Shaping a minibinder against a Holdemania DUF3284 protein

A leucine stands at the tip of an arginine-rich helix in the DUF3284 domain-containing protein from Holdemania. That helix and a neighboring patch of aromatic and aliphatic side chains formed the site for a 73-residue helical minibinder.

Target sequence: MKHTFHLRAAKEEVFDYFIDVLLQDVLAYTGQTLSRSQLKEGFTYRKNLSSNPKKPRIATVRLTEYHYPEHYAVIYTRDDFRKRAVYDLSDEPQGCRFVMTQQQEKKLRDESGALLWTVTESAEREGKPSLMTRLRMRTVVRQLRKRPKTAVVL

Starting binder: GFRPAVEELMRRGAEKRLASMSPRARRRQERKMARLDRKGVTEEQIDQLAEVLEKSPDLERDLDRLAERIERA

The two are predicted to dock like this:
Amino acid sequence: MKHTFHLRAAKEEVFDYFIDVLLQDVLAYTGQTLSRSQLKEGFTYRKNLSSNPKKPRIATVRLTEYHYPEHYAVIYTRDDFRKRAVYDLSDEPQGCRFVMTQQQEKKLRDESGALLWTVTESAEREGKPSLMTRLRMRTVVRQLRKRPKTAVVL
Amino acid sequence: GFRPAVEELMRRGAEKRLASMSPRARRRQERKMARLDRKGVTEEQIDQLAEVLEKSPDLERDLDRLAERIERA
Repeated sequence: MKHTFHLRAAKEEVFDYFIDVLLQDVLAYTGQTLSRSQLKEGFTYRKNLSSNPKKPRIATVRLTEYHYPEHYAVIYTRDDFRKRAVYDLSDEPQGCRFVMTQQQEKKLRDESGALLWTVTESAEREGKPSLMTRLRMRTVVRQLRKRPKTAVVL
Repeated sequence: GFRPAVEELMRRGAEKRLASMSPRARRRQERKMARLDRKGVTEEQIDQLAEVLEKSPDLERDLDRLAERIERA
């Protein structure tokens, strides 16, 4: 699944915002406080998706590609399920082009009984994001425009 | 499930504001949004809708009024 957005914000501002969201996710699930400079390709953390302490559901998140401020990719993996999410940013005259790409795979048995990672949602399926998704993204951009520039300069 | 942090951010923002509406009102708004999506909306209309989602003290009423104006345009 691939979604394209045209945002009235600089690619650096959008990238920094999304990386800060990733850092907040790391803090929330691991208790680790990281700076942006500490994120590198191969960085990995675990998140427990269950609120029930007797039935944990652990996912591994790995930052597999990281090229500031144009590209990053993460892989989410649990048991028989994995998702690759890719984020691409490029300049436009009035802001940036943001492309979100996702591929989902599930471990399924083939006819021989072997377990194989099988694509269940293709990265190549292009679609228009729903109006609600576009509205949610627009509210993020509007929040970026309200931030003091000195807070975003780095 | 398993969502990238960016997608989770996008979902949480809209869901928090929409949770102030009854389930019946949410379904009605979702149907209106689907009609607007099929009709097509301008970038200015998207910005107006986003402002209502962000700031409106009466989300259900203001979404209804704005959606009706967009449909008539």

The structures here were modeled, so every effect on binding is a prediction rather than a measurement. Each variant was made from the parent, the best design up to that point. Residues belong to the binder unless marked as the target's.

1. The first variant changed P to T at position 4, A to I at 5 and D to E at 47. P4 had touched target Y76, K83 and A85, A5 target V21, D25 and Y76, and D47 target R138 and R142. Computed binding went up, making this the parent. T4 hydrogen-bonded to target Y87, I5 reached target L22, and E47 added a salt bridge to target R145. Fuller hydrophobic packing or the new polar contacts could have helped.

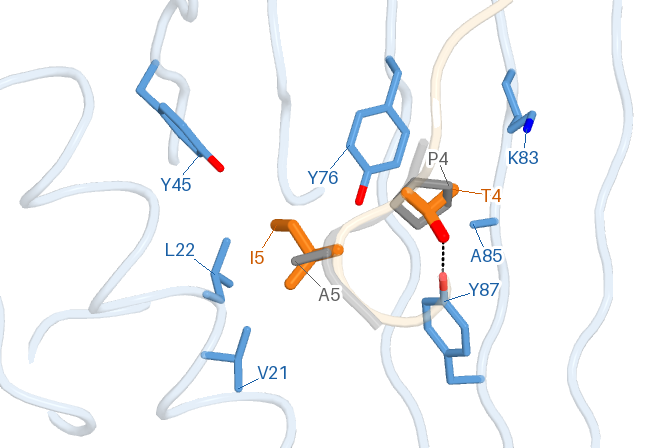
A to I at position 5 and P to T at 4 near target V21, L22, Y76 and Y87, with old side chains gray, new ones orange and target residues blue. The close-ups each come from a single predicted structure, whose polar contacts are dashed; the text counts only contacts that most of the models share.

2. F to V at position 2 came with E to Q at 54. F2, in the opening loop, had rested against target Y76, R78 and F81, while E54 paired with target R142 and K146. Computed binding fell sharply, and no reliable complex emerged. Losing an aromatic ring and a charge may have loosened both ends of the interface.

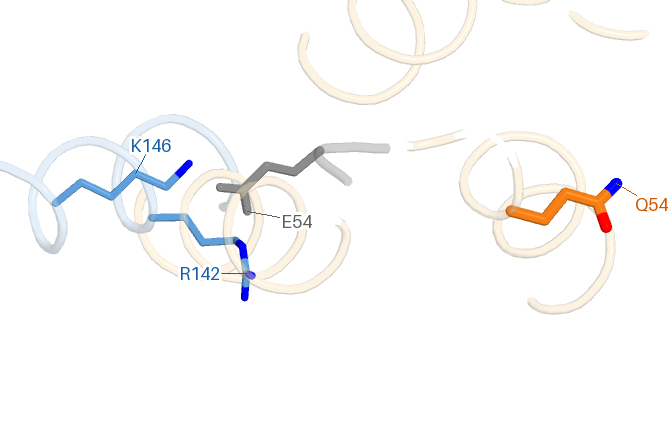
E to Q at position 54, overlaid on the parent's pose beside target R142 and K146.

3. Next came R to Q at position 11, L to A at 53 and E to R at 54. R11 had sat near target R136, L53 against target L135, and E54 between target R142 and K146. The set was predicted to be deleterious. A53 lost its contact, and R54 faced the like-charged target R142, both plausible costs.

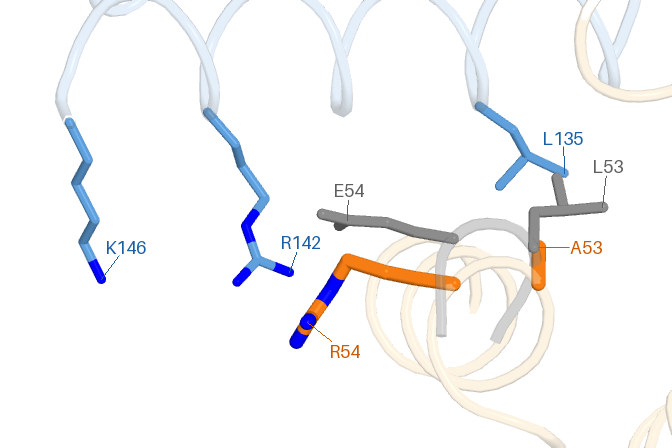
E to R at position 54 and L to A at 53, with target L135, R142 and K146.

4. This variant changed I to E at position 5, R to K at 11 and V to E at 41. I5 had nestled against target V21, L22 and Y76, R11 lay near target R136, and loop residue V41 grazed target L131 and R134. Computed binding dropped steeply, leaving the binder's placement uncertain. Carboxylates beside greasy surfaces may have been responsible.

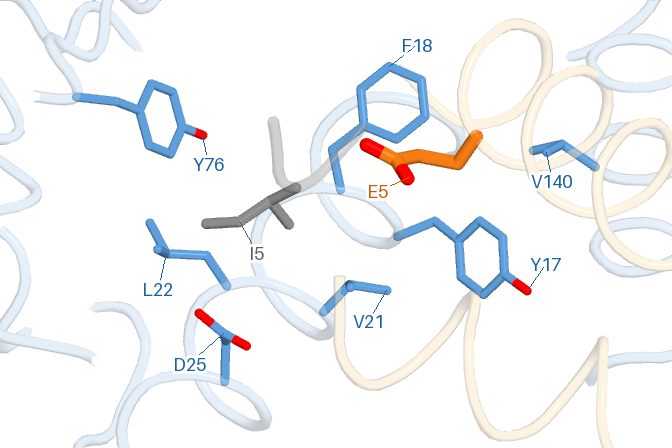
I to E at position 5, overlaid on the parent's pose near target V21, L22 and D25.

5. A to Q at position 14, E to Y at 15 and A to E at 50 followed. A14 had brushed target R136, E15 had formed a salt bridge with it, and A50 had touched target R138. The combination was predicted to be strongly deleterious. Without a dependable model of the complex, crowding at 50 and a lost ion pair remained guesses.

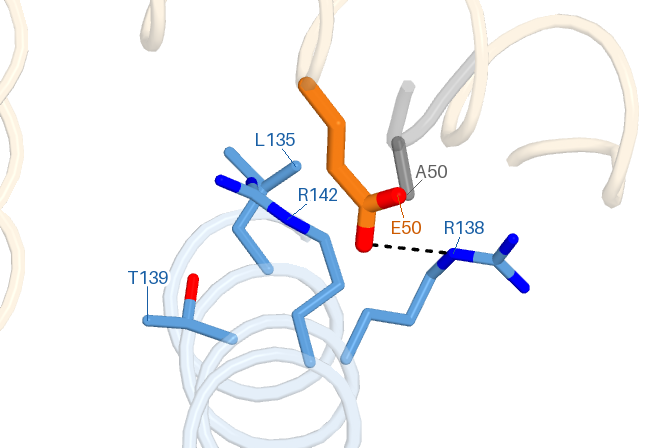
A to E at position 50, with target L135, R138 and R142.

6. I to R at position 5 and A to D at 14 replaced the isoleucine against target V21, L22 and Y76 and the alanine near target R136. Computed binding went down. R5 touched target V21 and D25 but not L22, while D14 made little contact, suggesting that position 5 suited a hydrophobic side chain.

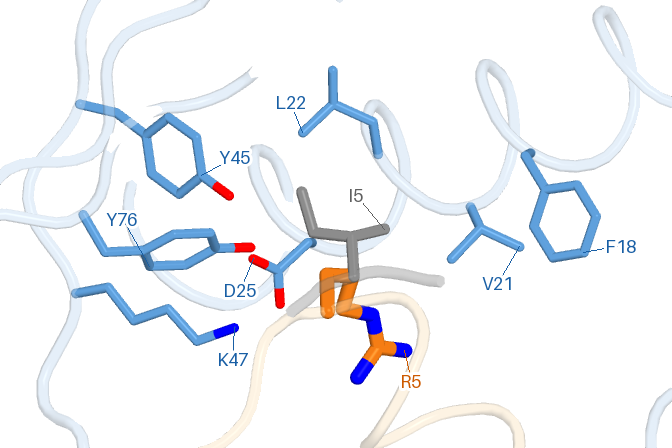
I to R at position 5, with target V21, L22, D25 and Y76.

7. G to A at position 13 accompanied E to D at 51. G13 had scarcely met target T139, and E51 had leaned on target R142. Computed binding rose sharply, and both substitutions were carried forward. A13 settled against target T139, and D51 formed a salt bridge with target R142. Alanine may also have steadied the first helix, since glycine is a poor helix former.

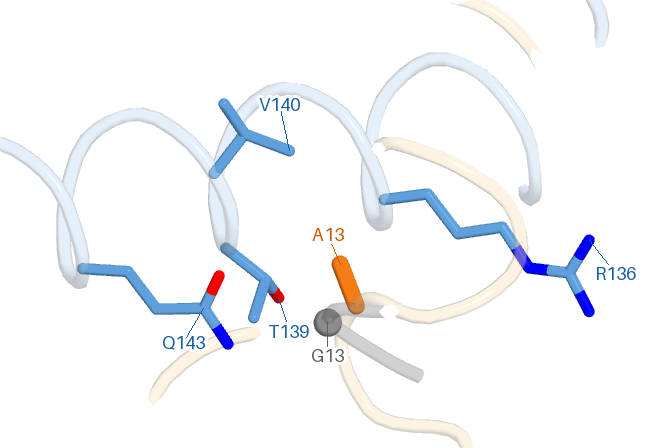
G to A at position 13, with target T139, V140 and Q143.

8. The substitutions were E to D at position 7, L to M at 9 and E to D at 43. E7 had engaged target K83 and Q102, L9 target Y17, F18, V21 and V140, and E43 target R134 and R138. Computed binding went far down. M9 kept the same neighbors, but both aspartates lost their salt bridges, probably for lack of reach.

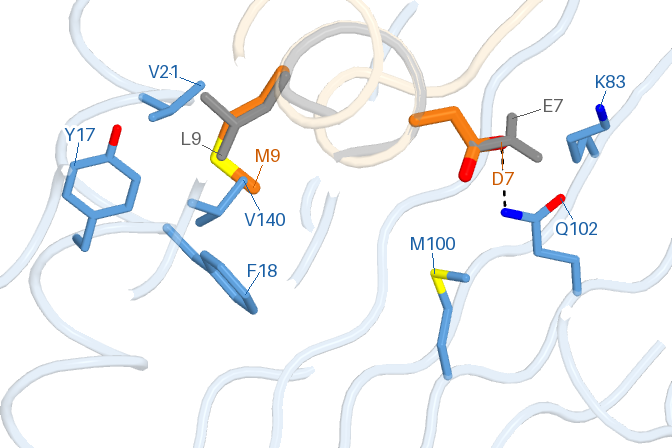
L to M at position 9 and E to D at 7, with target Y17, F18, K83 and Q102.

9. T to V at position 4 joined L to M at 49 and A to D at 50. T4 had touched target Y76 and K83, L49 target L131 and L135, and A50 target R142. The predicted effect was strongly deleterious. The binder docked differently, with V4 detached, M49 on target M132 and D50 hydrogen-bonding around target S130. Perhaps the original arrangement had little room for aspartate.

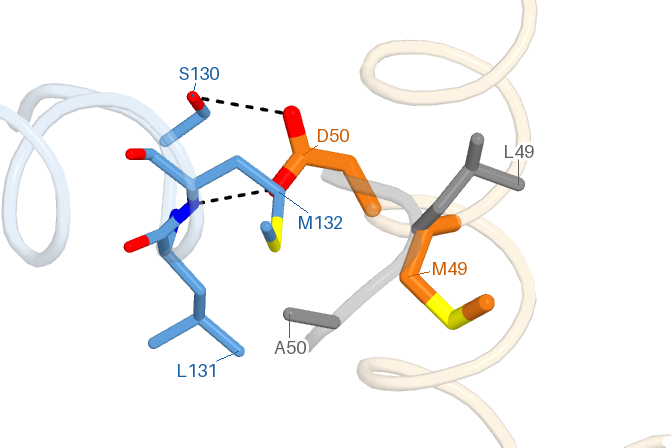
A to D at position 50 and L to M at 49 near target S130, L131 and M132, with the parent overlaid on the variant's pose.

10. This variant changed I to A at position 5, E to L at 7 and M to L at 10. I5 had covered the patch around target V21, E7 had bonded to target K83 and Q102, and M10 had met target M100 and M137. Computed binding plunged. In a different pose, A5 and L7 lacked stable partners and L10 met target L131, suggesting that the first helix had lost its anchors.

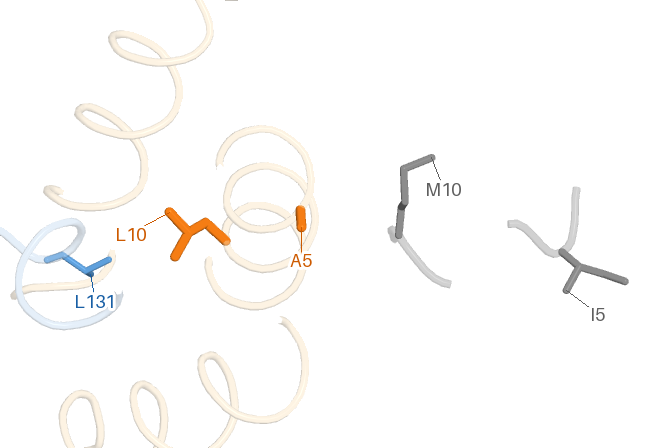
I to A at position 5 and M to L at 10, with target L131 and the parent overlaid on the variant's pose.

11. E to D at position 47 and D to E at 51 exchanged two acids on the third helix. Both had paired with target R142, and E47 also with target R138. The swap was predicted to be neutral, and the parent stayed. D47 kept the bridge to target R138 and E51 still touched target R142, so these positions apparently tolerated either length.

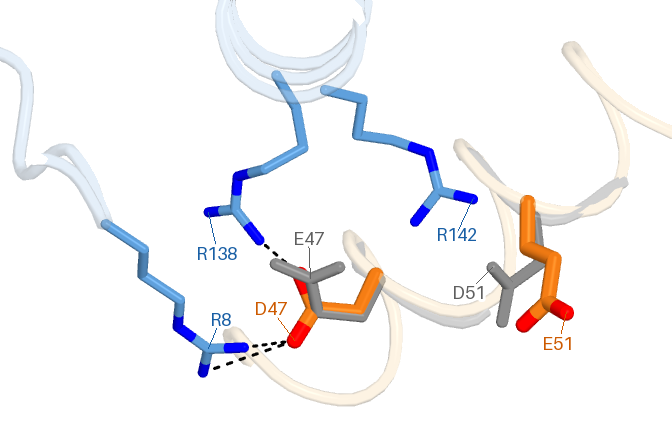
E to D at position 47 and D to E at 51, with target R138 and R142.

12. T to W at position 4 came with V to W at 6. T4 had rested on target Y76 and K83, and V6 on target F18 and Y87. Computed binding went down steeply. W4 only grazed target K83, W6 reached target M100, T133 and M137, and I5 lost its backbone hydrogen bond to target Y76. The bulky rings probably displaced the binder.

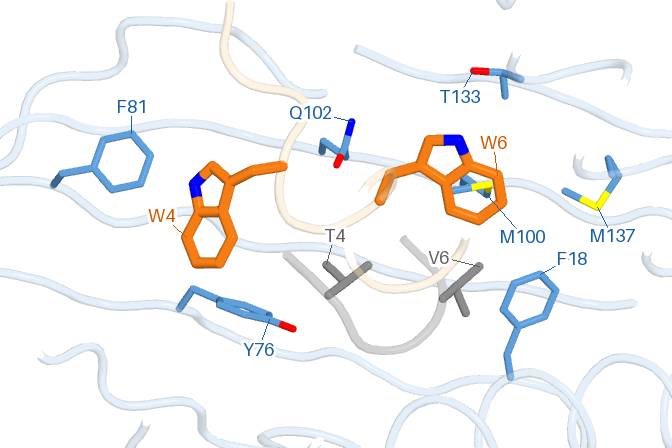
T to W at position 4 and V to W at 6 near target F18, Y76 and M100, with the parent overlaid on the variant's pose.

13. Next were E to H at position 7, E to Q at 43 and A to W at 50. E7 had paired with target K83 and E43 with target R134 and R138, while A50 touched target R142. Together they were predicted to be highly deleterious. No trustworthy pose resulted, though lost charges and added bulk were both possible causes.

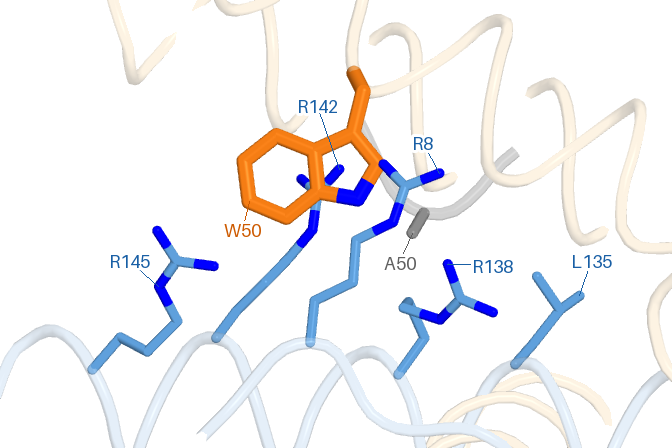
A to W at position 50, overlaid on the parent's pose near target L135, R138 and R142.

14. A to V at position 14 joined Q to F at 29 and E to D at 47. A14 had skimmed target T139, Q29 on the second helix had no lasting partner, and E47 had bridged target R138 and R142. Computed binding went up, and this became the parent. V14 contacted target R136 and T139, F29 met target M132, and D47 kept only target R138. Added nonpolar contact was a likely reason.

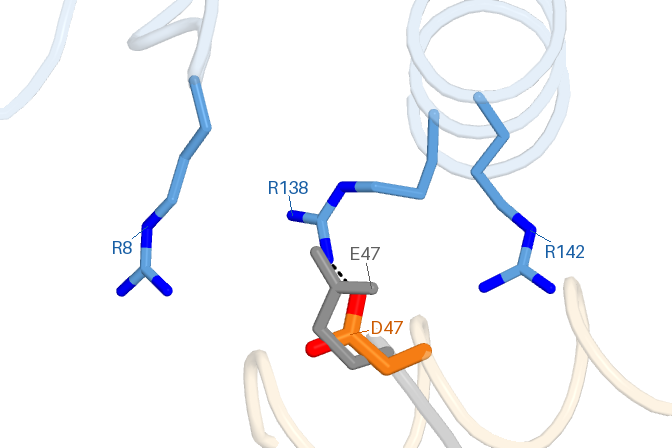
E to D at position 47, with target R138 and R142.

15. E to L at position 7 accompanied A to G at 13. E7 had bonded to target K83 and Q102, and A13 had touched target T139 and Q143. A large drop in computed binding followed. The binder shifted, L7 moved to target T133 and R136, G13 made little contact, and F2 left target Y76 and F81. Either substitution could have unseated the first helix.

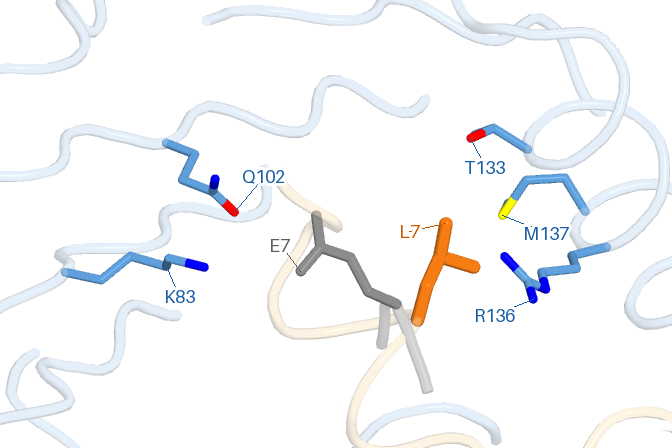
E to L at position 7, with target K83, Q102, T133 and R136.

16. This variant changed R to A at position 11, F to S at 29 and D to Q at 51. R11 had brushed target R136, F29 had covered target M132, and D51 had paired with target R142. It was predicted to be deleterious. A11 stayed peripheral, so the packing lost at S29 and the salt bridge lost at Q51 were likelier causes.

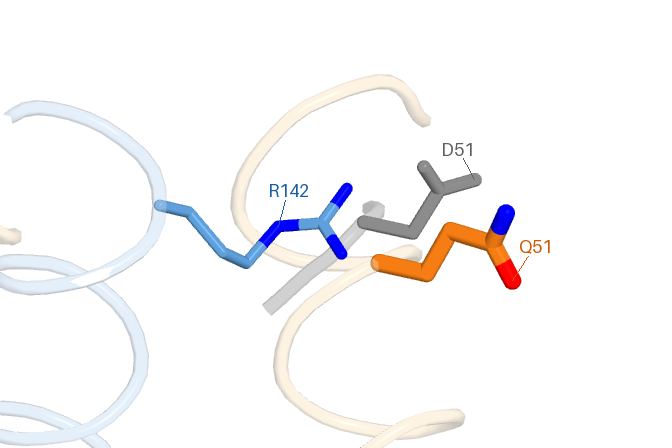
D to Q at position 51, with target R142.

17. V to W at position 6 came with M to Q at 10 and D to M at 37. V6 had touched target F18 and Y87, M10 target T133, R136 and M137, and D37 target S130 and L131. Computed binding fell a long way. W6 reached target M137 and V140, possibly crowding L9 off target Y17 and F18. Q10 retained only target R136, and M37 lost the hydrogen bond to the backbone of target L131.

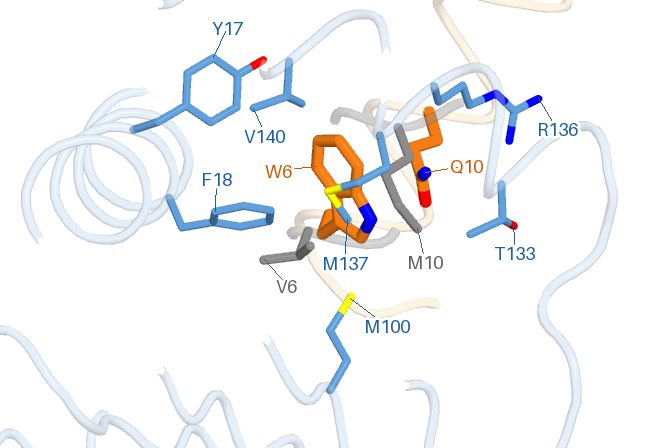
V to W at position 6 and M to Q at 10, with target F18, M100, R136 and M137.

Variant 14 was the best overall, with a confidently modeled interface and predicted binding far above that of the start. It carried T4, I5, A13, V14, F29 and D51, with position 47 back at aspartate.

Final binder: GFRTIVEELMRRAVEKRLASMSPRARRRFERKMARLDRKGVTEEQIDQLADVLEKSPDLERDLDRLAERIERA

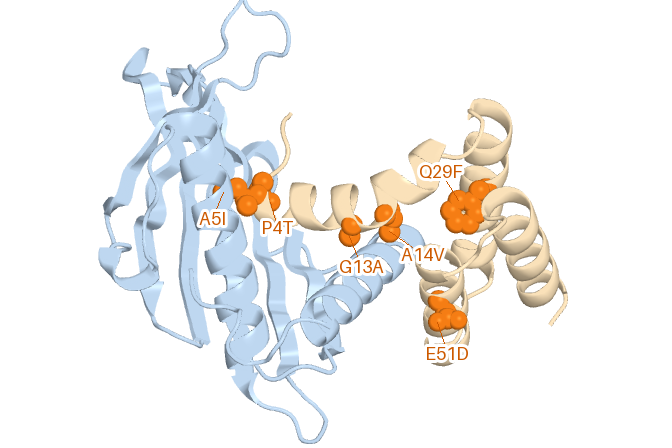
The final complex, with the target pale blue, the binder pale orange and side chains that differ from the start as orange spheres.

What did this target want? Substitutions always came in groups, so single-position preferences remained inferences. The predictions favored a snug hydrophobic face along the opening loop and first helix: aromatic F2 against target Y76 and F81, aliphatic I5, V6 and L9 around target F18 and V21, and M10, small A13 and V14 along the arginine-rich helix. Among these, position 7 needed the charge and reach of glutamate to meet target K83.

Elsewhere they favored nonpolar F29 and L53 over target M132 and L135, with D37 accepting a backbone hydrogen bond from target L131, the leucine at the helix tip. Acids at 43, 47, 51 and 54 answered target R134, R138, R142 and K146, with some freedom of length at 47 and 51. The predictions disfavored combinations that put charge at 5, tryptophan at 6 or larger side chains at 50, or that stripped away those acids.